# Changing a minibinder against a bacterial DUF433 domain-containing protein

Target, a bacterial DUF433 domain-containing protein: MALVVSDPDILGGEPVFAGTRVPIKNLTDYLEGGDTLDTFLDHFPSVRREQAVAFLEAAREHLAAVAATAAE

Starting binder: SPKPKRIDASELSEEDLELLNIDEDAEITDVNIYKGDGYTWVTIRVDYKGEEYVYEADVYKGKLEEEPDENMPEELRKKLRKLANKLASQ

A model of the two together, with the target as the first chain:
């Protein structure tokens, strides 16, 4: 199961955490606004901590890989 | 484009708080309203007959969609749906 799903029937295709209607953008907005992961999970309880952490780890790993390829 | 907004129950007016008291058997313990880009998210926490429930919904293009919760009594869900629609329209 993918971590993130785009479904035209869910918020017009906005990328959401799999199994929820919650945009991944909401997590990054909360963090950018100075809120904690705990606050985000409290406000969007359909998102499991495991999902949010996995999303953040996947983004880090992807960007690190892109950066390593560019350095070659 | 507008930045996301968040509202908790402590920021509601007395009239808004009366909307939160939708049933004598229900006590609204928290409300969070998040206005994202093109949609509004409403989360309502309620103590109903000694049990805690969480209602979650989004309103997108004027249509409310709920996160499923099979354990929530239907009468409570109907009242929370009406409240969520009113809160999202503000």
């Amino acid at each position: 199961m993918a971590l993130v799903v785009s479904d035209p029937d869910i918020l017009g295709g906005e990328p959401v955490f799999a199994g929820t209607r919650v945009p991944i953008k909401n997590l990054t907005d909360y963090l950018e606004g100075g809120d904690t992961l705990d606050t985000f999970l409290d406000h969007f309880p359909s998102v499991r901590r495991e999902q949010a952490v996995a999303f953040l780890e996947a983004a880090r790993e992807h960007l690190a890989a892109v950066a390593a390829t560019a350095a070659e | 484009s507008p930045k996301p907004k968040r509202i908790d129950a402590s920021e509601l007016s007395e009239e808004d708080l009366e909307l939160l008291n939708i049933d004598e058997d229900a006590e609204i313990t928290d409300v969070n309203i998040y206005k994202g880009d093109g949609y509004t998210w409403v989360t309502i926490r309620v103590d109903y007959k000694g049990e805690e429930y969480v209602y979650e919904a989004d309103v997108y293009k004027g249509k409310l969609e709920e996160e499923p919760d099979e354990n929530m009594p239907e009468e409570l869900r109907k009242k929370l749906r009406k409240l969520a629609n009113k809160l999202a329209s503000q």

All structures here, and all verdicts on whether a change helps binding, are computed rather than measured.

## Mutant 1: P4L, E56D, E65R

Do P4L, E56D and E65R make the binder bind the target better?

Result: No, it is predicted to bind worse, so the starting design remains the parent sequence, the best so far. On strand 4, binder E56 hydrogen-bonds to the side chain and backbone of target S46, while the shorter aspartate only touches target P45. Binder R65 puts a positive charge beside target R21, and L4 makes no lasting contact. The lost bonds and the repulsion are both plausible costs.

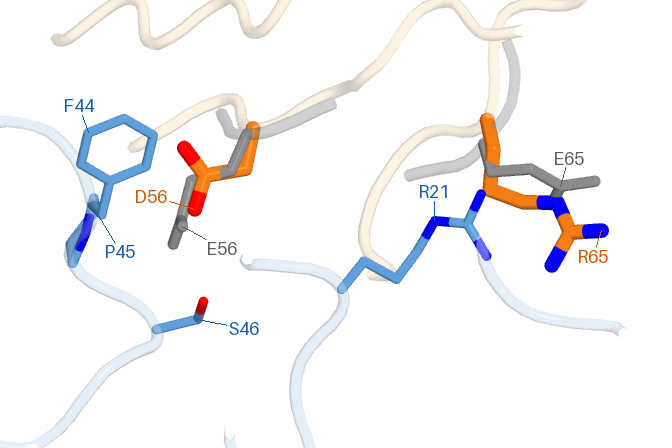
E56D and E65R near target R21, P45 and S46, with old side chains gray, new ones orange and target residues blue. The close-ups each come from a single predicted structure, whose polar contacts are dashed; a bond that most other predictions lack is treated as absent in the text.

## Mutant 2: N32V, W41N, E65Y

Is the N32V, W41N, E65Y mutant a gain, a loss or neutral for binding?

Result: A predicted gain, and it becomes the parent sequence. On strand 3, binder W41 lay against target R21, V22 and F44; the smaller asparagine keeps the F44 contact and hydrogen-bonds to target N26. Binder V32 gives up a hydrogen bond to target H43 but still rests on it, and Y65 lies against target R21. Any of the three could be responsible.

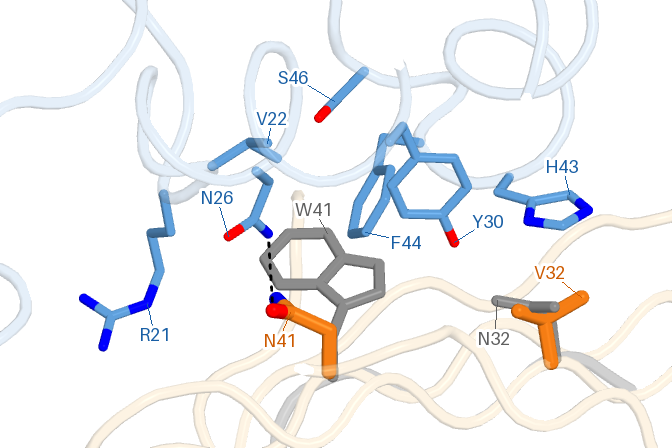
W41N and N32V with target R21, N26, H43 and F44.

## Mutant 3: P2L, Y34F, Y65L

With P2L, Y34F and Y65L, is the binder better, worse or equivalent?

Result: Far worse in the prediction, with no reliable binding arrangement. In the parent sequence, binder Y34 on strand 2 sits against target N26, Y30 and F44 and hydrogen-bonds to D29. Phenylalanine cannot make that bond, leucine at 65 offers target R21 no ring, and binder P2 only grazed the target. Which change matters is unresolved.

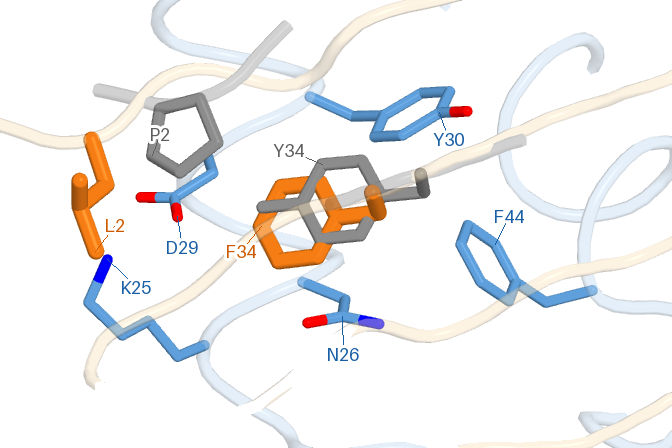
Y34F and P2L with target K25, N26, D29, Y30 and F44.

## Mutant 4: P4Y, Y34K, Y60M

What is the effect of P4Y, Y34K and Y60M on binding?

Result: Strongly negative, as modelled, and the binder cannot be placed with confidence. Binder P4 touched target Y30, and Y60 covered target L11 and G12. Lysine at 34 replaces a ring with a flexible, charged chain, probably a poor partner for the target's aromatic Y30 and F44.

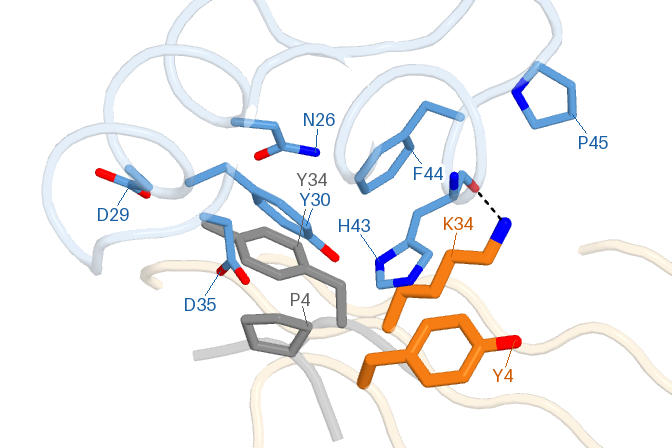
Y34K and P4Y with target N26, D29, Y30 and F44.

## Mutant 5: P4R, Y34H, E56D

If you tried P4R, Y34H and E56D, what would you anticipate?

Result: A steep predicted decline, without a trustworthy model of the complex. Histidine at binder position 34 is smaller and more polar than tyrosine, aspartate at 56 may again fall short of target S46, and arginine at 4 brings a charge to the contact with target Y30.

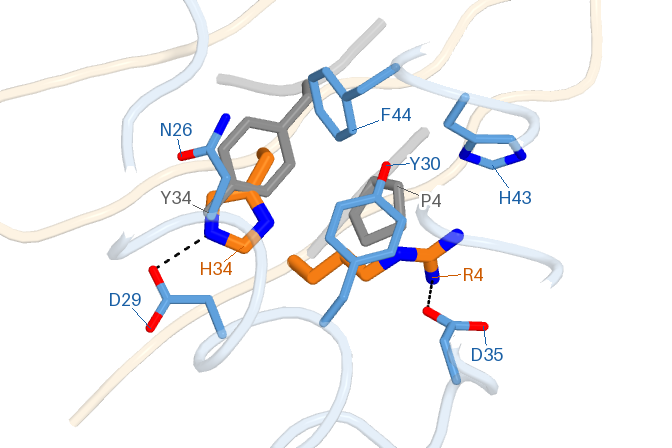
Y34H and P4R with target N26, D29, Y30 and F44.

## Mutant 6: S1G, R6Q, V32T

Do S1G, R6Q and V32T improve complementarity with the target?

Result: No, predicted binding worsens sharply and the binder's placement is uncertain. Glycine cannot make the side-chain hydrogen bond that serine offers target E32 from binder position 1, and glutamine cannot replace the salt bridge from binder R6 to target D42. Threonine makes position 32, against target H43, more polar. These contacts do not readily explain so large a drop.

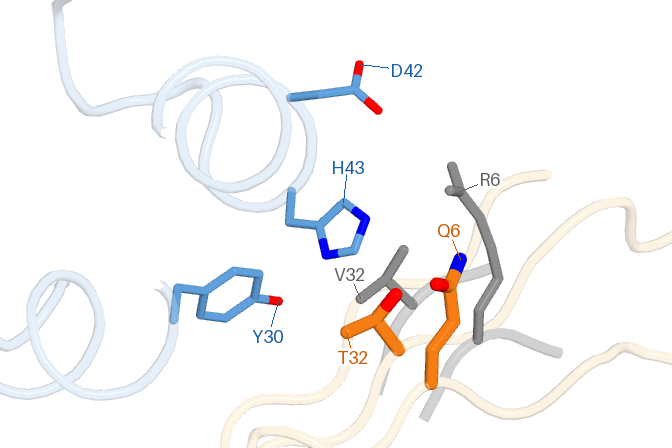
V32T and R6Q with target Y30, D42 and H43.

## Mutant 7: P2D, R6N, D58N

Does the binder hold the target better with P2D, R6N and D58N?

Result: No, predicted binding stays about the same, and the parent sequence is kept. Binder N6 loses the salt bridge to target D42, N58 trades a salt bridge with target R21 for a hydrogen bond and packing, and D2 makes no steady contact. Neither bridge appears essential.

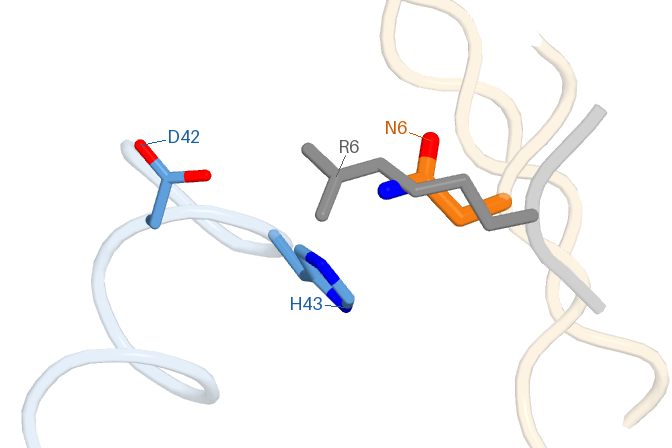
R6N with target D42 and H43.

## Mutant 8: R6I, Y34F, E56R

How would you label R6I, Y34F and E56R: gain, loss or neutral?

Result: A large predicted loss, with no dependable binding position. Binder position 6 loses its charge and 34 its hydroxyl. Arginine at 56 reverses the charge of a side chain fitted against target F44, P45 and S46. It is a reasonable suspect, though it was not tested alone.

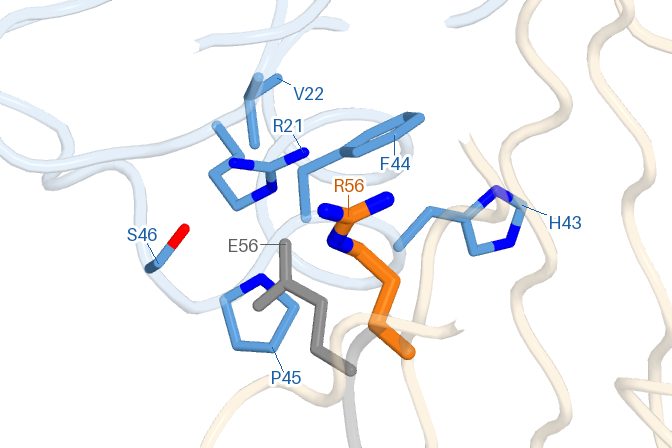
E56R with target R21, F44, P45 and S46.

## Mutant 9: S1Y, P2H, D58E

Do S1Y, P2H and D58E give a better, worse or equivalent binder?

Result: Equivalent by prediction, so the parent sequence stays. Binder E58 keeps the salt bridge to target R21 and reaches target L11. Binder Y1 settles on target D29 and G33, while H2 only brushes D29. Elsewhere binder N41 loses its bond to target N26, so gains and losses may cancel.

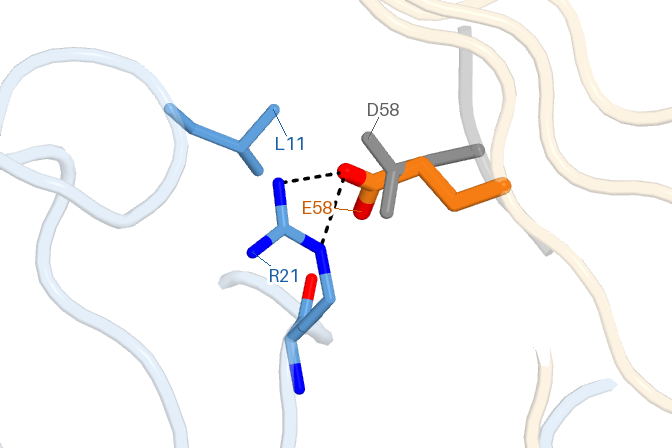
D58E with target L11 and R21.

## Mutant 10: A9E, D30K, E67A

How do A9E, D30K and E67A affect binding?

Result: Positive, the prediction says, and this is the new parent sequence. On strand 2, binder D30 sat close to the like-charged target D42, and lysine turns that repulsion into a salt bridge. This is the likeliest benefit, since binder E9 makes no steady contact and A67 gives up contacts with target T20, R21 and S46.

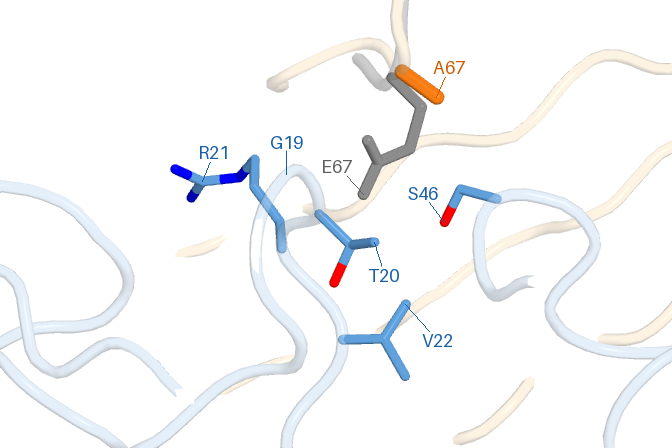
E67A with target T20, R21 and S46.

## Mutant 11: I7N, Y34F, D58A

What outcome would you expect from I7N, Y34F and D58A?

Result: A predicted improvement, carried forward as the parent sequence. The binder shifts on the target. Its F34 loses hydrogen bonds to target N26 and D29 but packs against both, along with Y30 and F44. Binder A58 leaves target R21 for the nonpolar L11, and N7 makes no steady contact.

Y34F also appeared in mutants 3 and 8, so those drops probably reflect its companions or the earlier parent sequence. The hydroxyl is dispensable here.

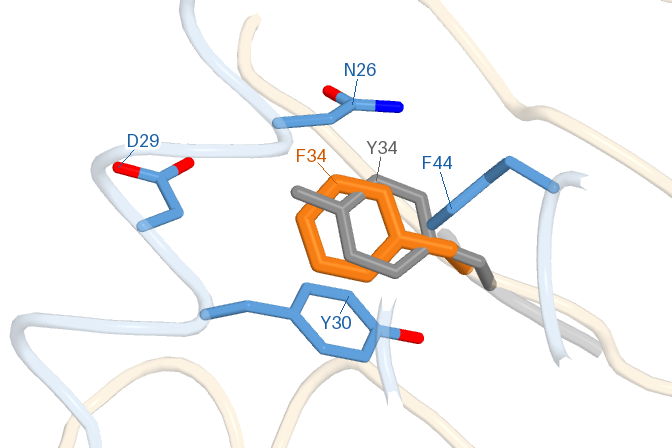
Y34F with target N26, D29, Y30 and F44.

## Mutant 12: K5E, V54I, A67F

Do K5E, V54I and A67F make the two surfaces fit better?

Result: No, modelled binding worsens. Binder K5 on helix 1 formed a salt bridge with target D35, which glutamate cannot make. Binder I54 touches target P45 as valine did. Binder F67 reaches target G19 and S46, but E66 loses its backbone bond to target R21, so the added bulk may disturb its neighbor.

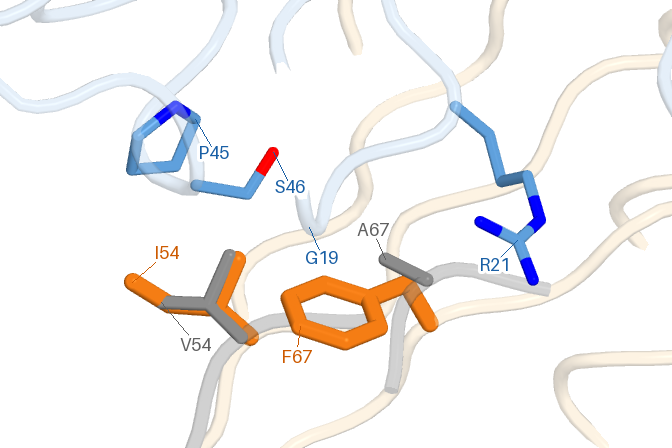
A67F and V54I with target G19, R21, P45 and S46.

## Mutant 13: F34L, Y39L, V54F

Will F34L, Y39L and V54F strengthen binding?

Result: No, weaker binding is predicted. Binder L34 keeps target N26, Y30 and F44 but misses D29. In the loop, L39 gains target L11 but lacks the hydroxyl with which tyrosine can bond to target N26. Binder F54 finds no partner beyond target P45, and R45 loses its hold on target D42. The lost polar contacts may outweigh the new packing.

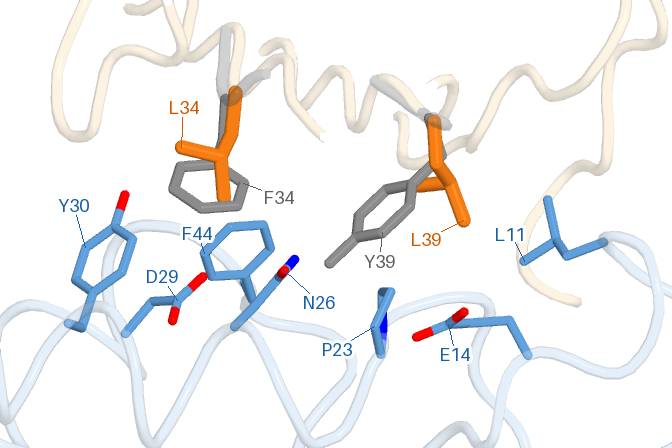
Y39L and F34L with target L11, P23, N26, D29 and F44.

## Mutant 14: K30L, N41G, E56D

Gain, loss or neutral: where do K30L, N41G and E56D fall?

Result: A heavy predicted loss, leaving no credible bound structure. Each change threatens a polar anchor: binder K30 paired with target D42, N41 bonded to target N26 and the R21 backbone, and E56 bonded to target S46. Glycine may also destabilize the binder's strand.

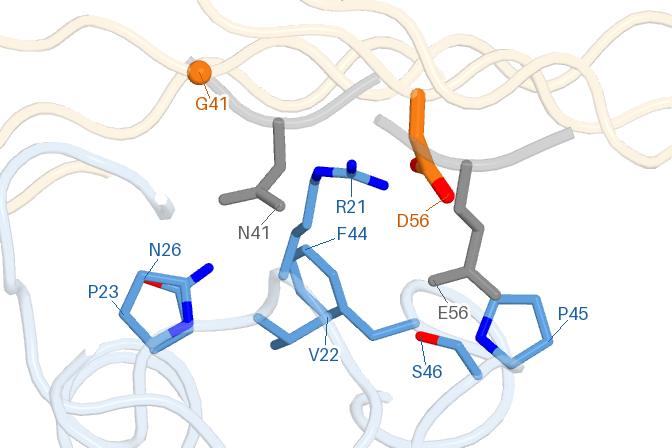
E56D and N41G with target R21, N26, F44 and S46.

## Mutant 15: K3T, V32N, R45N

How do you rate K3T, V32N and R45N: better, worse or equivalent?

Result: A worse binder, as computed. Restoring binder N32 recovers the hydrogen bond to target H43, and position 3 had little contact to lose. The likelier cost is on strand 3, where binder R45 gripped both the charge and the backbone of target D42. The short, neutral asparagine holds neither.

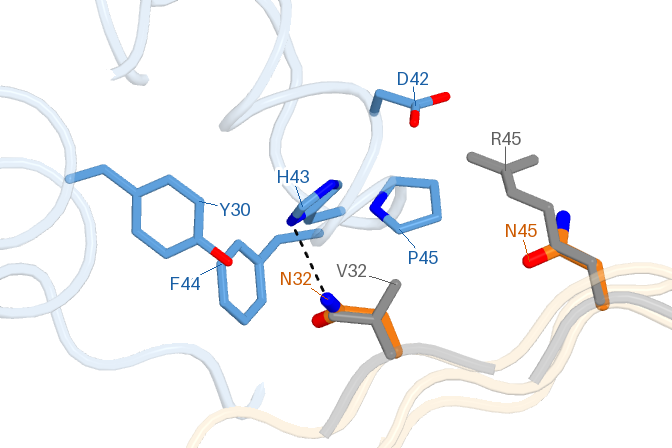
V32N and R45N with target D42 and H43.

## Mutant 16: K5Y, E56M, A67S

Which way do K5Y, E56M and A67S move binding?

Result: The predicted effect is negative. Binder M56 packs on target F44, P45 and S46 just as glutamate did, but without the hydrogen bonds to S46, suggesting that shape alone is not enough. Binder Y5 also loses the bridge to target D35, although R6 takes it up. Binder S67 hardly reaches the target.

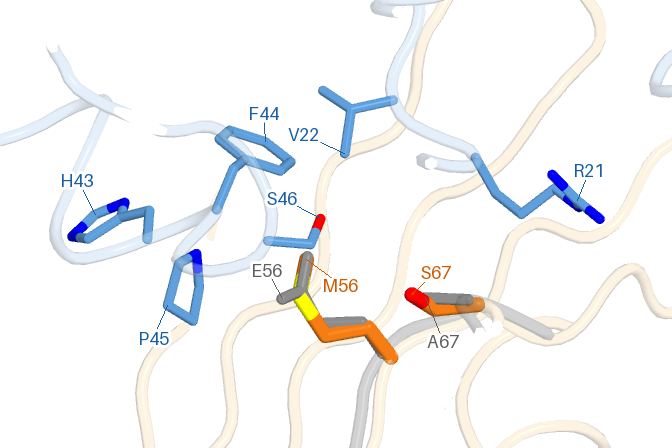
E56M and A67S with target F44, P45 and S46.

## Mutant 17: K5R, F34I, V54I

What would you anticipate from K5R, F34I and V54I?

Result: A large predicted decline. Binder I34 retains target Y30 and F44 but loses N26 and D29, and binder Y39 also parts from target N26. A branched side chain seems unable to span this patch as the ring does. Despite its charge, binder R5 leaves target D35 to R6, while I54 stays on target P45.

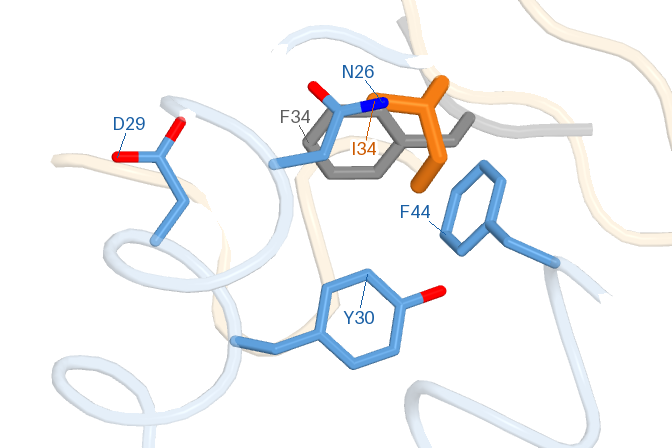
F34I with target N26, D29, Y30 and F44.

## Mutant 18: K5L, F34N, E66Q

Is the interface more complementary with K5L, F34N and E66Q?

Result: No, predicted binding falls steeply. Small, polar N34 on the binder touches only target F44, and binder Y39 again loses target N26. Binder L5 cannot pair with target D35, and Q66 loses the backbone bond to target R21. As in mutant 17, poor coverage at 34 is the leading suspect.

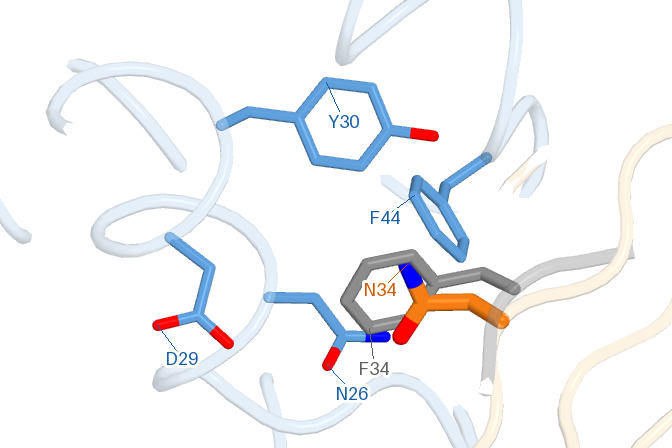
F34N with target N26, D29, Y30 and F44.

## What this target wants from a binder

The best design is mutant 11, which combines the changes of mutants 2, 10 and 11. It is predicted to bind far better than the start, with a confidently modelled interface.

Its sequence: SPKPKRNDESELSEEDLELLNIDEDAEITKVVIFKGDGYTNVTIRVDYKGEEYVYEAAVYKGKLYEAPDENMPEELRKKLRKLANKLASQ

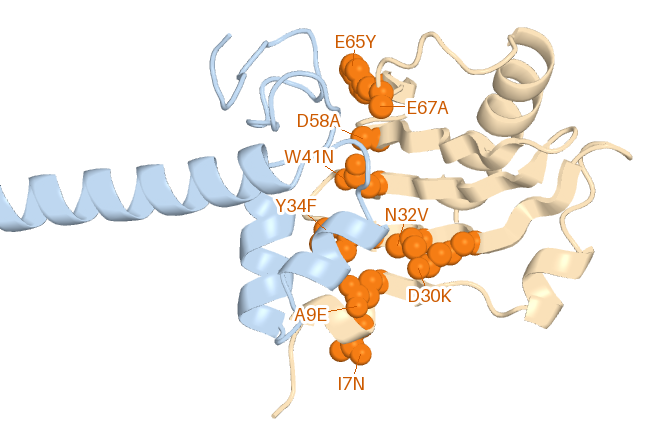
The whole final complex, with the target pale blue, the binder pale orange and side chains that differ from the start as orange spheres.

Because changes came in groups, each preference is an inference. The predictions favor a large aromatic side chain, phenylalanine or tyrosine, at binder position 34, spanning target N26, D29, Y30 and F44. Beside it, binder Y39 and N41 supply hydrogen bonds to target N26.

Along the target's D42 to S46 stretch, they favor positive charges at binder 30 and 45 facing D42, and a glutamate at 56 that reaches S46. Binder V32 and V54 provide compact packing on target H43 and P45, and T43 bonds to the H43 backbone. At the edges, binder K5 pairs with target D35, while A58, Y60 and Y65 gather around target L11, with Y65 also against R21. A salt bridge to target R21 appears optional.

The predictions disfavor smaller, aliphatic or charged replacements at binder 34, and shortening, neutralizing or reversing the charge of E56. They also argue against like charges facing target D42 or R21, and against adding bulk at binder 54 or 67 at the expense of established polar contacts.